# Fitting a minibinder to a Roadblock/LC7 domain

How can one small protein cover oily side chains on a target's helices and sheet while also satisfying the polar groups between them? That is the problem posed by this site on a putative Roadblock/LC7 domain-containing protein from Plasmodiidae.

Target sequence: MAGSSSEISESLNGWMNNNSSIVSYVLINADGIPLKYNEDVTYEHAVKQASLFSDLLTKTKKCVKELLPQENEFISNLRIRTKKETEYILCNHGDYSLITHQNCKDMQHKKKKIKT

Starting minibinder, 86 residues: MKELLEQAKETKGQDLDNLPDKVISDDRSPSLSKDFKRIIRRFKKDIQKTIGPEEKSMDVYIQLLNEETGKIKTVIIYLYDENDEN

The two are predicted to dock like this:
């Protein structure tokens, strides 16, 4: 018997509520299908994010194989930090992946347009 | 799902200055082979397709798990615009 979907949603939403830096999440299955995402994200956005990050994971595996050809490893985490104090984290466990988008705590001081 | 969330929390709290078994690549290094530079620059473009072409500099952390030994290794790739370094 699978766990309740409301328990999964409550856990993810609780994590967001306890961590103001977290902007959004998308939970995807092994086929890249979004299963859960925060309520202010549209389905179309979640599908796009799932597709983009699934493709990126494939490209990351290729990159690692080319750089380290003796490694026969599984990617358990991919973390990307930008200079805009933004992070994207892809975590893999079992048949599921969690895509997390985070901003640093100073993002209120950065809500104005900047010279990027 | 709870295991995945705990993994995400752990990754968020990592001390990035003290990661074990680091492999570091920087596309600006003159000592890096031209094949590695090509691979890294291609990967930078792949990331930009995902998070936006306006992202010019980023640190990339790739955690690798060896399922046979249980060992964890982190590949770190610094993808910087030419004007970001001090």
């Amino acid at each position: 018997m699978a766990g309740s979907s409301s328990e999964i949603s409550e856990s993810l939403n609780g994590w967001m509520n306890n961590n103001s830096s977290i902007v959004s999440y998308v939970l995807i299955n092994a086929d890249g299908i979004p299963l859960k995402y925060n309520e202010d994200v549209t389905y179309e956005h979640a599908v796009k994010q799932a597709s983009l990050f699934s493709d990126l994971l494939t490209k990351t595996k290729k990159c690692v194989k080319e750089l380290l050809p003796q490694e026969n490893e599984f990617i358990s985490n991919l973390r990307i930090r930008t200079k805009k104090e933004t992070e994207y984290i892809l975590c893999n466990h079992g048949d599921y992946s969690l895509i997390t988008h985070q901003n640093c705590k100073d993002m209120q001081h950065k809500k104005k347009k900047i010279k990027t | 799902m709870k295991e995945l969330l705990e993994q995400a929390k752990e990754t968020k709290g990592q001390d990035l200055d003290n990661l074990p078994d680091k492999v570091i690549s920087d596309d600006r290094s003159p000592s890096l082979s031209k094949d590695f530079k090509r691979i890294i620059r291609r990967f930078k473009k792949d990331i930009q397709k995902t998070i936006g072409p306006e992202e010019k500099s980023m640190d990339v952390y790739i955690q690798l798990l060896n399922e046979e030994t249980g060992k964890i290794k982190t590949v770190i790739i610094y993808l910087y615009d030419e004007n970001d370094e001090n």

All structures and binding effects here come from computation, not from experiment. Each design is made from the reference, the best binder so far, and compared with it. Mutations are always in the binder and carry forward only when a design becomes the reference.

## 1. E67F

Q: Binder loop residue E67 rests against target F74. What does E67F do?

A: It is predicted to be neutral. Phenylalanine touches the same F74, so pairing the rings apparently adds little.

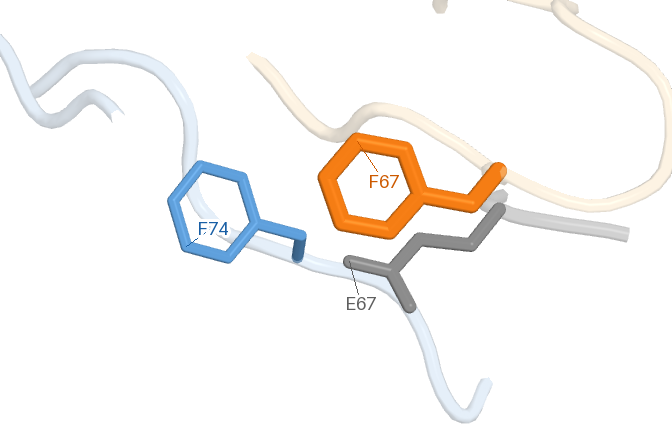
E67F beside target F74, with the old side chain gray, the new one orange and the target's residues blue. Here and below, any dashes link polar atoms that lie close in one sampled model; only those that persist from model to model count as bonds in the text.

## 2. E3D and D59L

Q: Binder E3 touches target H93, while binder D59 pairs its backbone with target R81. How do E3D and D59L fare together?

A: Computed binding holds level. D3 adds a hydrogen bond to H93, and L59 keeps the backbone pairing, which needs no acidic side chain.

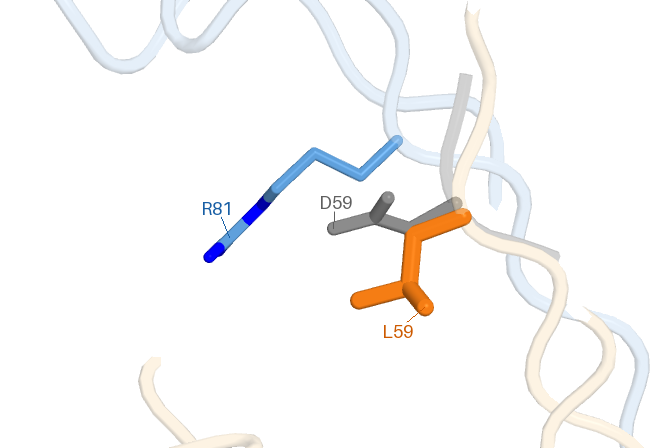
D59L beside target R81.

## 3. L4F

Q: L4, in the binder's first helix, lies on target strand residues C91, N92, H93, Y96, S97 and L98. What follows from L4F?

A: Expected affinity is about the same. The ring keeps those partners and reaches target L27, but binder L5 trades target W15 for L12, so gains and losses may cancel.

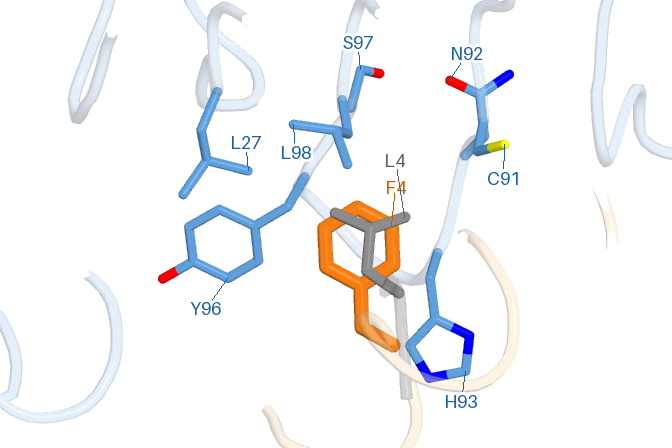
L4F among target L27, C91, H93, Y96 and L98.

## 4. I62H and K73A

Q: I62, on the binder's second strand, meets target T60, V64 and I75, and binder K73 forms a salt bridge with target E71. What happens with I62H and K73A?

A: Computed binding goes down. H62 keeps its neighbors and adds target L78, while A73 loses the salt bridge. Either a polar ring in oily surroundings or the missing charge pair could be responsible.

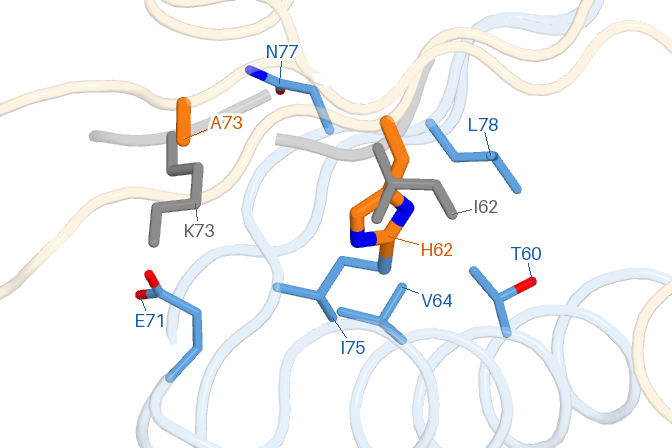
I62H and K73A with target T60, V64, E71, I75 and L78.

## 5. T50V and L65K

Q: T50, in the binder's second helix, contacts target L52, F53 and L56, and binder L65 pairs its backbone with target F74. How do T50V and L65K compare?

A: The pair is predicted to be neutral. Both positions keep their contacts, plausibly because valine matches threonine's shape and lysine offers the same backbone as leucine.

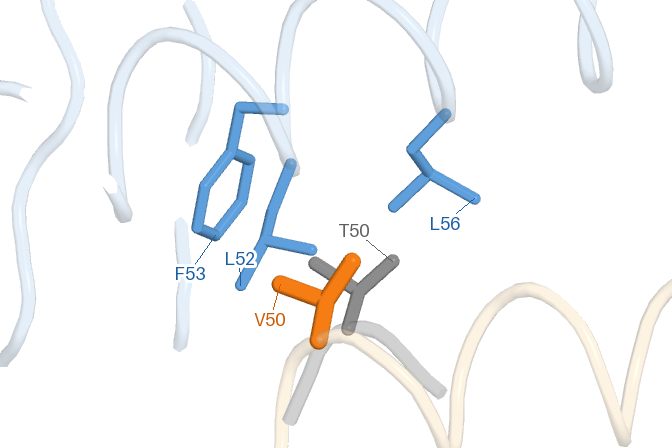
T50V against target L52, F53 and L56.

## 6. N66D

Q: Binder strand residue N66 leans on target E73. What is the effect of N66D?

A: Computed binding is essentially unchanged. D66 has no lasting target contact, perhaps because the acids repel, while binder V75 now meets target L68.

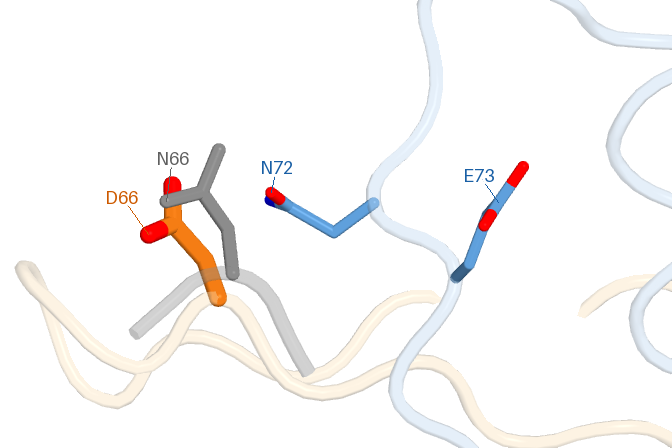
N66D near target N72 and E73.

## 7. T11Y

Q: T11, in the binder's first helix, touches target N77 and I89, hydrogen bonding to N77 and, through its backbone, to target R79. What does T11Y bring?

A: It gives a comparable predicted binder. Tyrosine reaches target C91 but gives up the N77 hydrogen bond, and binder K12 loses its backbone bond to R79. The extra packing may just offset these losses.

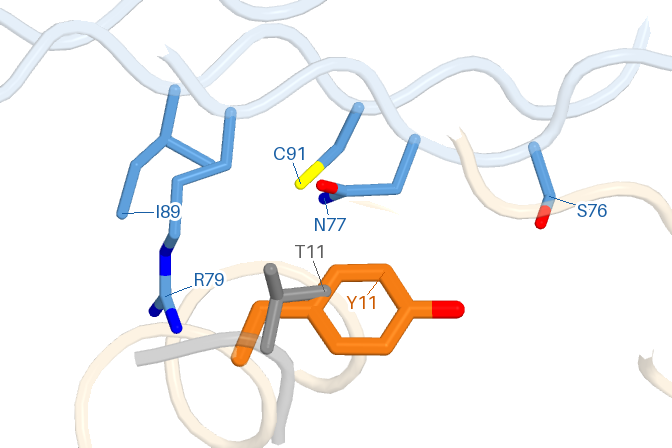
T11Y with target N77, R79, I89 and C91.

## 8. L5A and I51V

Q: Binder L5 sits against target helix residues S11 and W15, and binder I51 against target Y88. What comes of L5A with I51V?

A: The pair is expected to reduce affinity. A5 loses steady contact with the target, whereas V51 keeps Y88 and adds target T82. Lost leucine packing is the likelier cause, though neither mutation is tested alone.

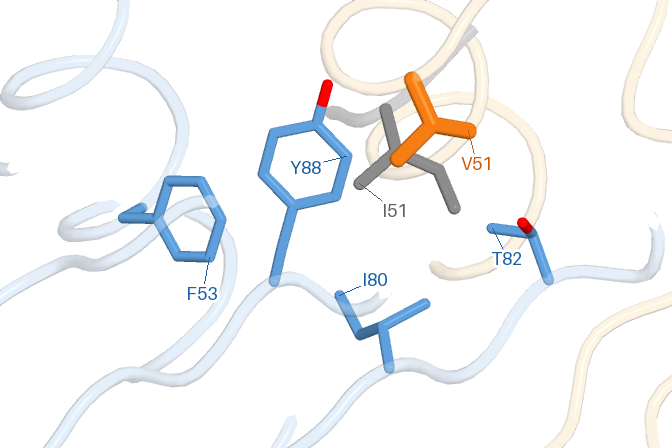
I51V among target F53, I80, T82 and Y88.

## 9. V60N

Q: V60, on the binder's second strand, only grazes target L78, R79 and I80. How does V60N fare?

A: It is a far poorer predicted binder, and no reliable bound arrangement emerges. Valine's light contacts do not explain this. It may support the strand that pairs with the target, a job less suited to polar asparagine.

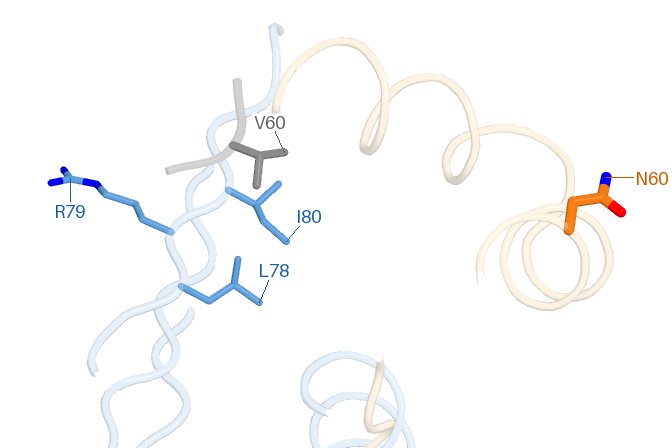
V60N, laid onto the reference's pose, beside target L78, R79 and I80.

## 10. A8Y

Q: A8, in the binder's first helix, touches target W15. What does A8Y change?

A: Computed binding stays about level. Tyrosine keeps W15, extends to target I22, I89 and T100, and hydrogen bonds to target Q102. The contacts do not explain why this brings no gain.

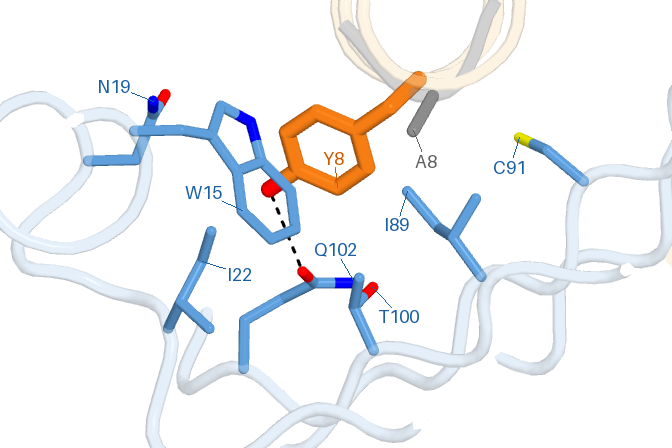
A8Y among target W15, I22, I89, T100 and Q102.

## 11. T11V

Q: Binder T11 lies against target N77 and I89, with its hydroxyl bonded to N77. What happens with T11V?

A: The modelled interface improves, and this design becomes the reference. Valine keeps both packing partners and the backbone bond to target R79, and adds target C91. Binder Q63 now hydrogen bonds to N77. A methyl probably suits this partly oily spot better than a hydroxyl, while adding little bulk.

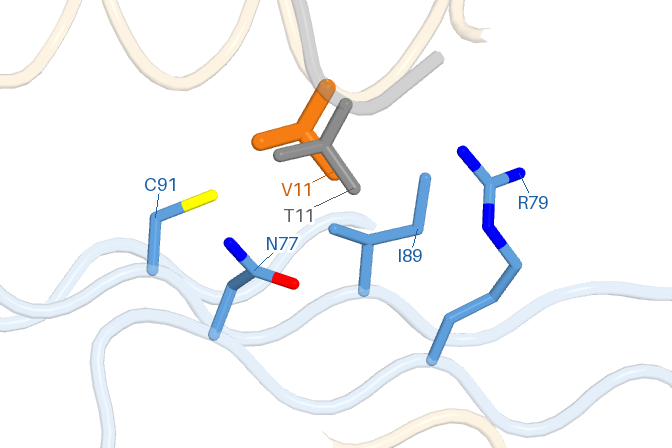
T11V with target N77, R79, I89 and C91.

## 12. I39T and E54R

Q: I39, in the binder's second helix, contacts target E66 and L67, while binder loop residue E54 skims target K84. What do I39T and E54R do?

A: Together they are predicted to be neutral. T39 merely brushes target K59, and R54 finds no stable partner, suggesting that neither original side chain is essential.

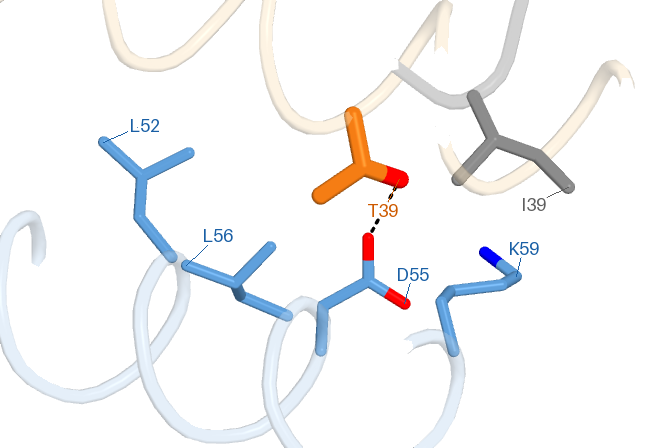
I39T, with the old binder laid onto the new pose, near target L52, D55, L56 and K59.

## 13. E3S and Q7I

Q: Binder E3 rests on target H93. Binder Q7 touches target C91 and hydrogen bonds to target S76 and N92. How do E3S and Q7I fare?

A: They are expected to enhance affinity, and both join T11V in the reference. I7 lies against C91 and H93, S3 hardly reaches H93, and binder K2 gains a backbone bond to it. Nonpolar packing may outweigh hydrogen bonds that compete with water, but the credit belongs to the pair.

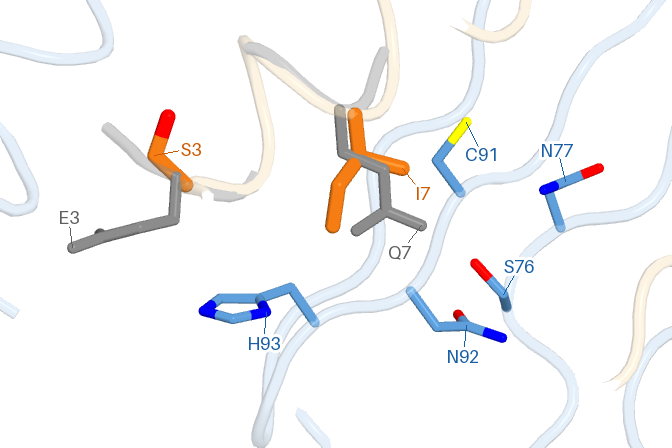
Q7I and E3S with target S76, C91, N92 and H93.

## 14. V11W

Q: Binder V11 nestles against target N77, I89 and C91. What is the effect of V11W?

A: Computed binding goes down sharply. Tryptophan keeps N77 and the backbone bond to target R79 but loses I89 and C91. Its fused rings probably cannot settle where valine, and even tyrosine, can.

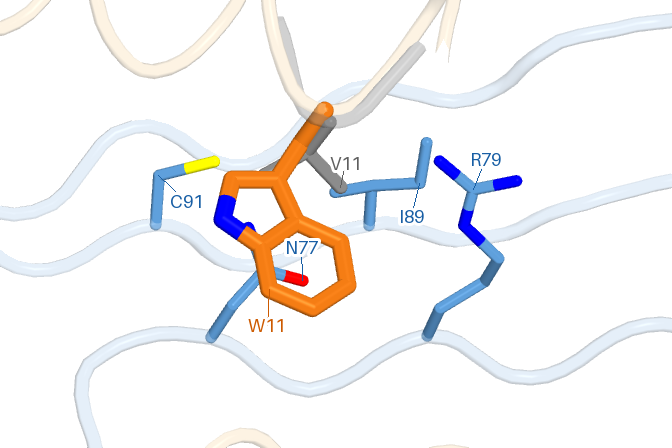
V11W with target N77, R79, I89 and C91.

## 15. L4F and V11A

Q: Binder L4 covers the target sheet around C91 and Y96, and binder V11 meets target N77, I89 and C91. What follows from L4F with V11A?

A: The modelled interface deteriorates. F4 gains target L27 but loses C91 and N92, and A11 retains only its backbone bond to target R79. Since L4F alone is neutral in an earlier background, alanine's short reach is the likelier cause.

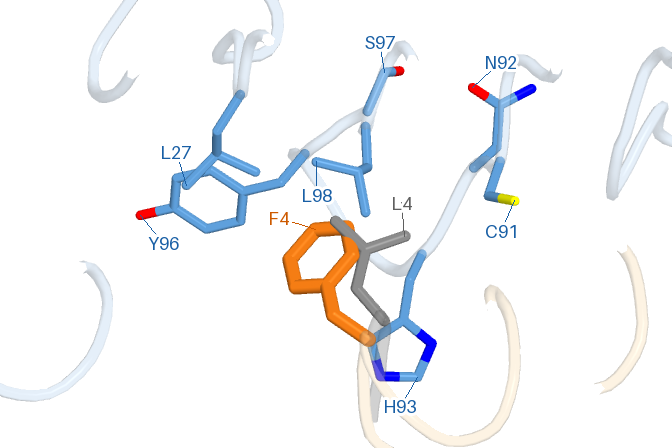
L4F against target L27, C91, N92, H93, Y96 and L98.

## 16. K9L and I62W

Q: Binder K9 lies along target W15, and binder I62 contacts target T60, V64 and I75. How do K9L and I62W compare?

A: The pair is predicted to be strongly deleterious. L9 still touches W15, while W62 adds target C63 and L78. Tryptophan may crowd the space between the target's helix and strand, though binder K12 also loses its bond to target Q102, and K9L cannot be excluded.

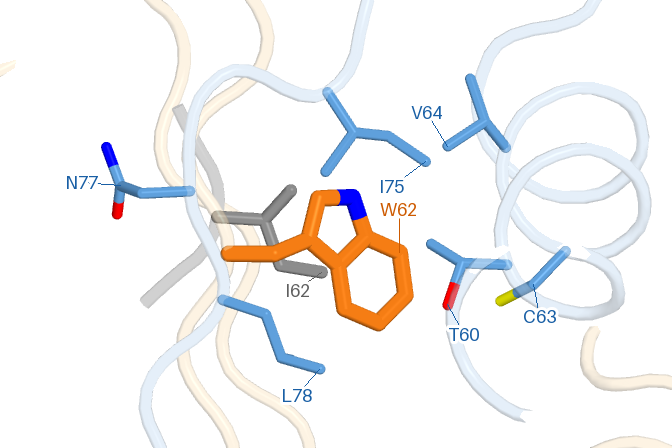
I62W among target T60, C63, V64, I75 and L78.

## 17. S25F

Q: S25, on the binder's first strand, makes only glancing contact with target L67. What does S25F do?

A: Computed binding goes up, and S25F is carried into the reference. The ring lies on target L67 and L68, probably shielding oily surface that serine leaves exposed.

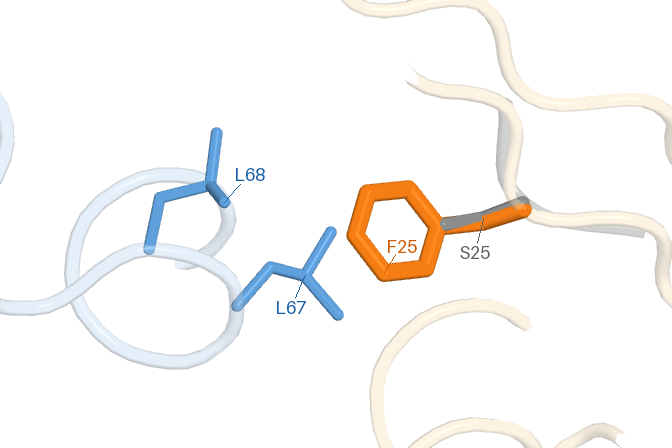
S25F beside target L67 and L68.

## 18. E55F

Q: Binder loop residue E55 touches target T82. What comes of E55F?

A: It is expected to reduce affinity greatly. F55 still meets T82, but the binder shifts: its I47 leaves target I80, and its T50 trades target L52 and F53 for hydrogen bonds to D55 and K59. Glutamate may help position the loop near target K83 and K84.

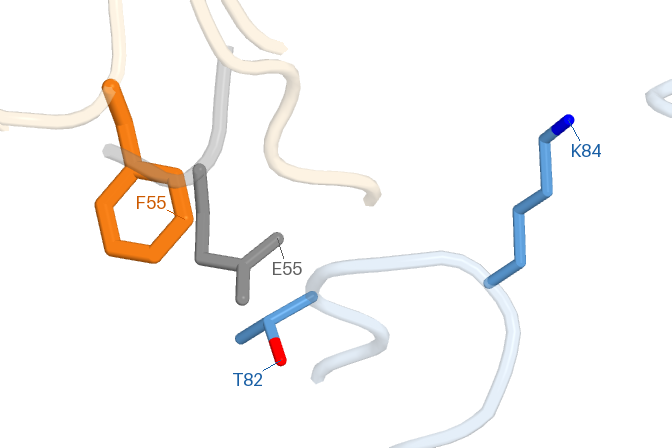
E55F near target T82 and K84.

## 19. E54F

Q: Binder loop residue E54 has no persistent contact with the target. How does E54F fare?

A: It is predicted to be neutral. Phenylalanine finds no partner either, probably because this position faces solvent.

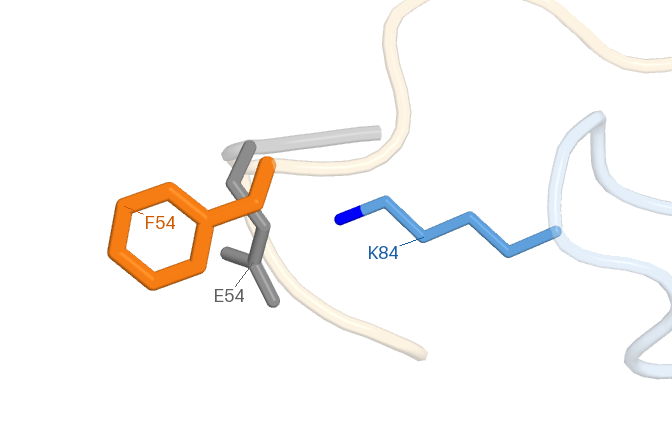
E54F near target K84.

## The overall result

Design 17 is the best overall. It carries E3S, Q7I, T11V and S25F and is a far better predicted binder than the start, with a confidently modelled interface.

Final sequence: MKSLLEIAKEVKGQDLDNLPDKVIFDDRSPSLSKDFKRIIRRFKKDIQKTIGPEEKSMDVYIQLLNEETGKIKTVIIYLYDENDEN

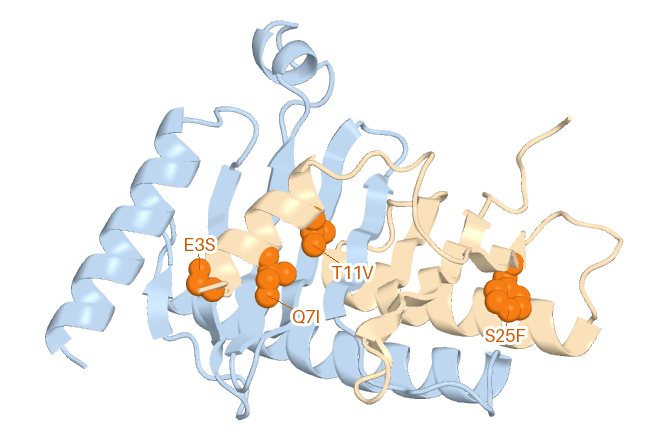
The whole final complex, with the target pale blue, the binder pale orange and side chains that differ from the start as orange spheres.

## What this target wants from a binder

The predictions favor a paired strand flanked by nonpolar packing. Binder D59, Y61, Q63 and L65 bond through their backbones to the target stretch from F74 to R81, and positions 59 and 65 tolerate other side chains. Within that strand, valine is favored at 60 and probably isoleucine at 62, although 62 is only varied alongside other mutations.

In the binder's first helix, the models favor medium-sized hydrophobic residues: valine at 11, isoleucine at 7 (together with serine at 3), and probably leucine at 5. Position 4 accepts leucine or phenylalanine, and K12 supplies hydrogen bonds to target S21 and Q102. Elsewhere, phenylalanine at binder position 25 covers target L67 and L68, while binder F43, I47 and T50 seat the second helix.

The predictions argue against asparagine at binder position 60, tryptophan at 11, and phenylalanine in place of E55. Less certainly, they disfavor alanine at 5 or 11 and polar or bulky rings at 62. Added contacts alone do not ensure better computed binding, as A8Y shows; the side chain's size and polarity must also suit the surface it covers.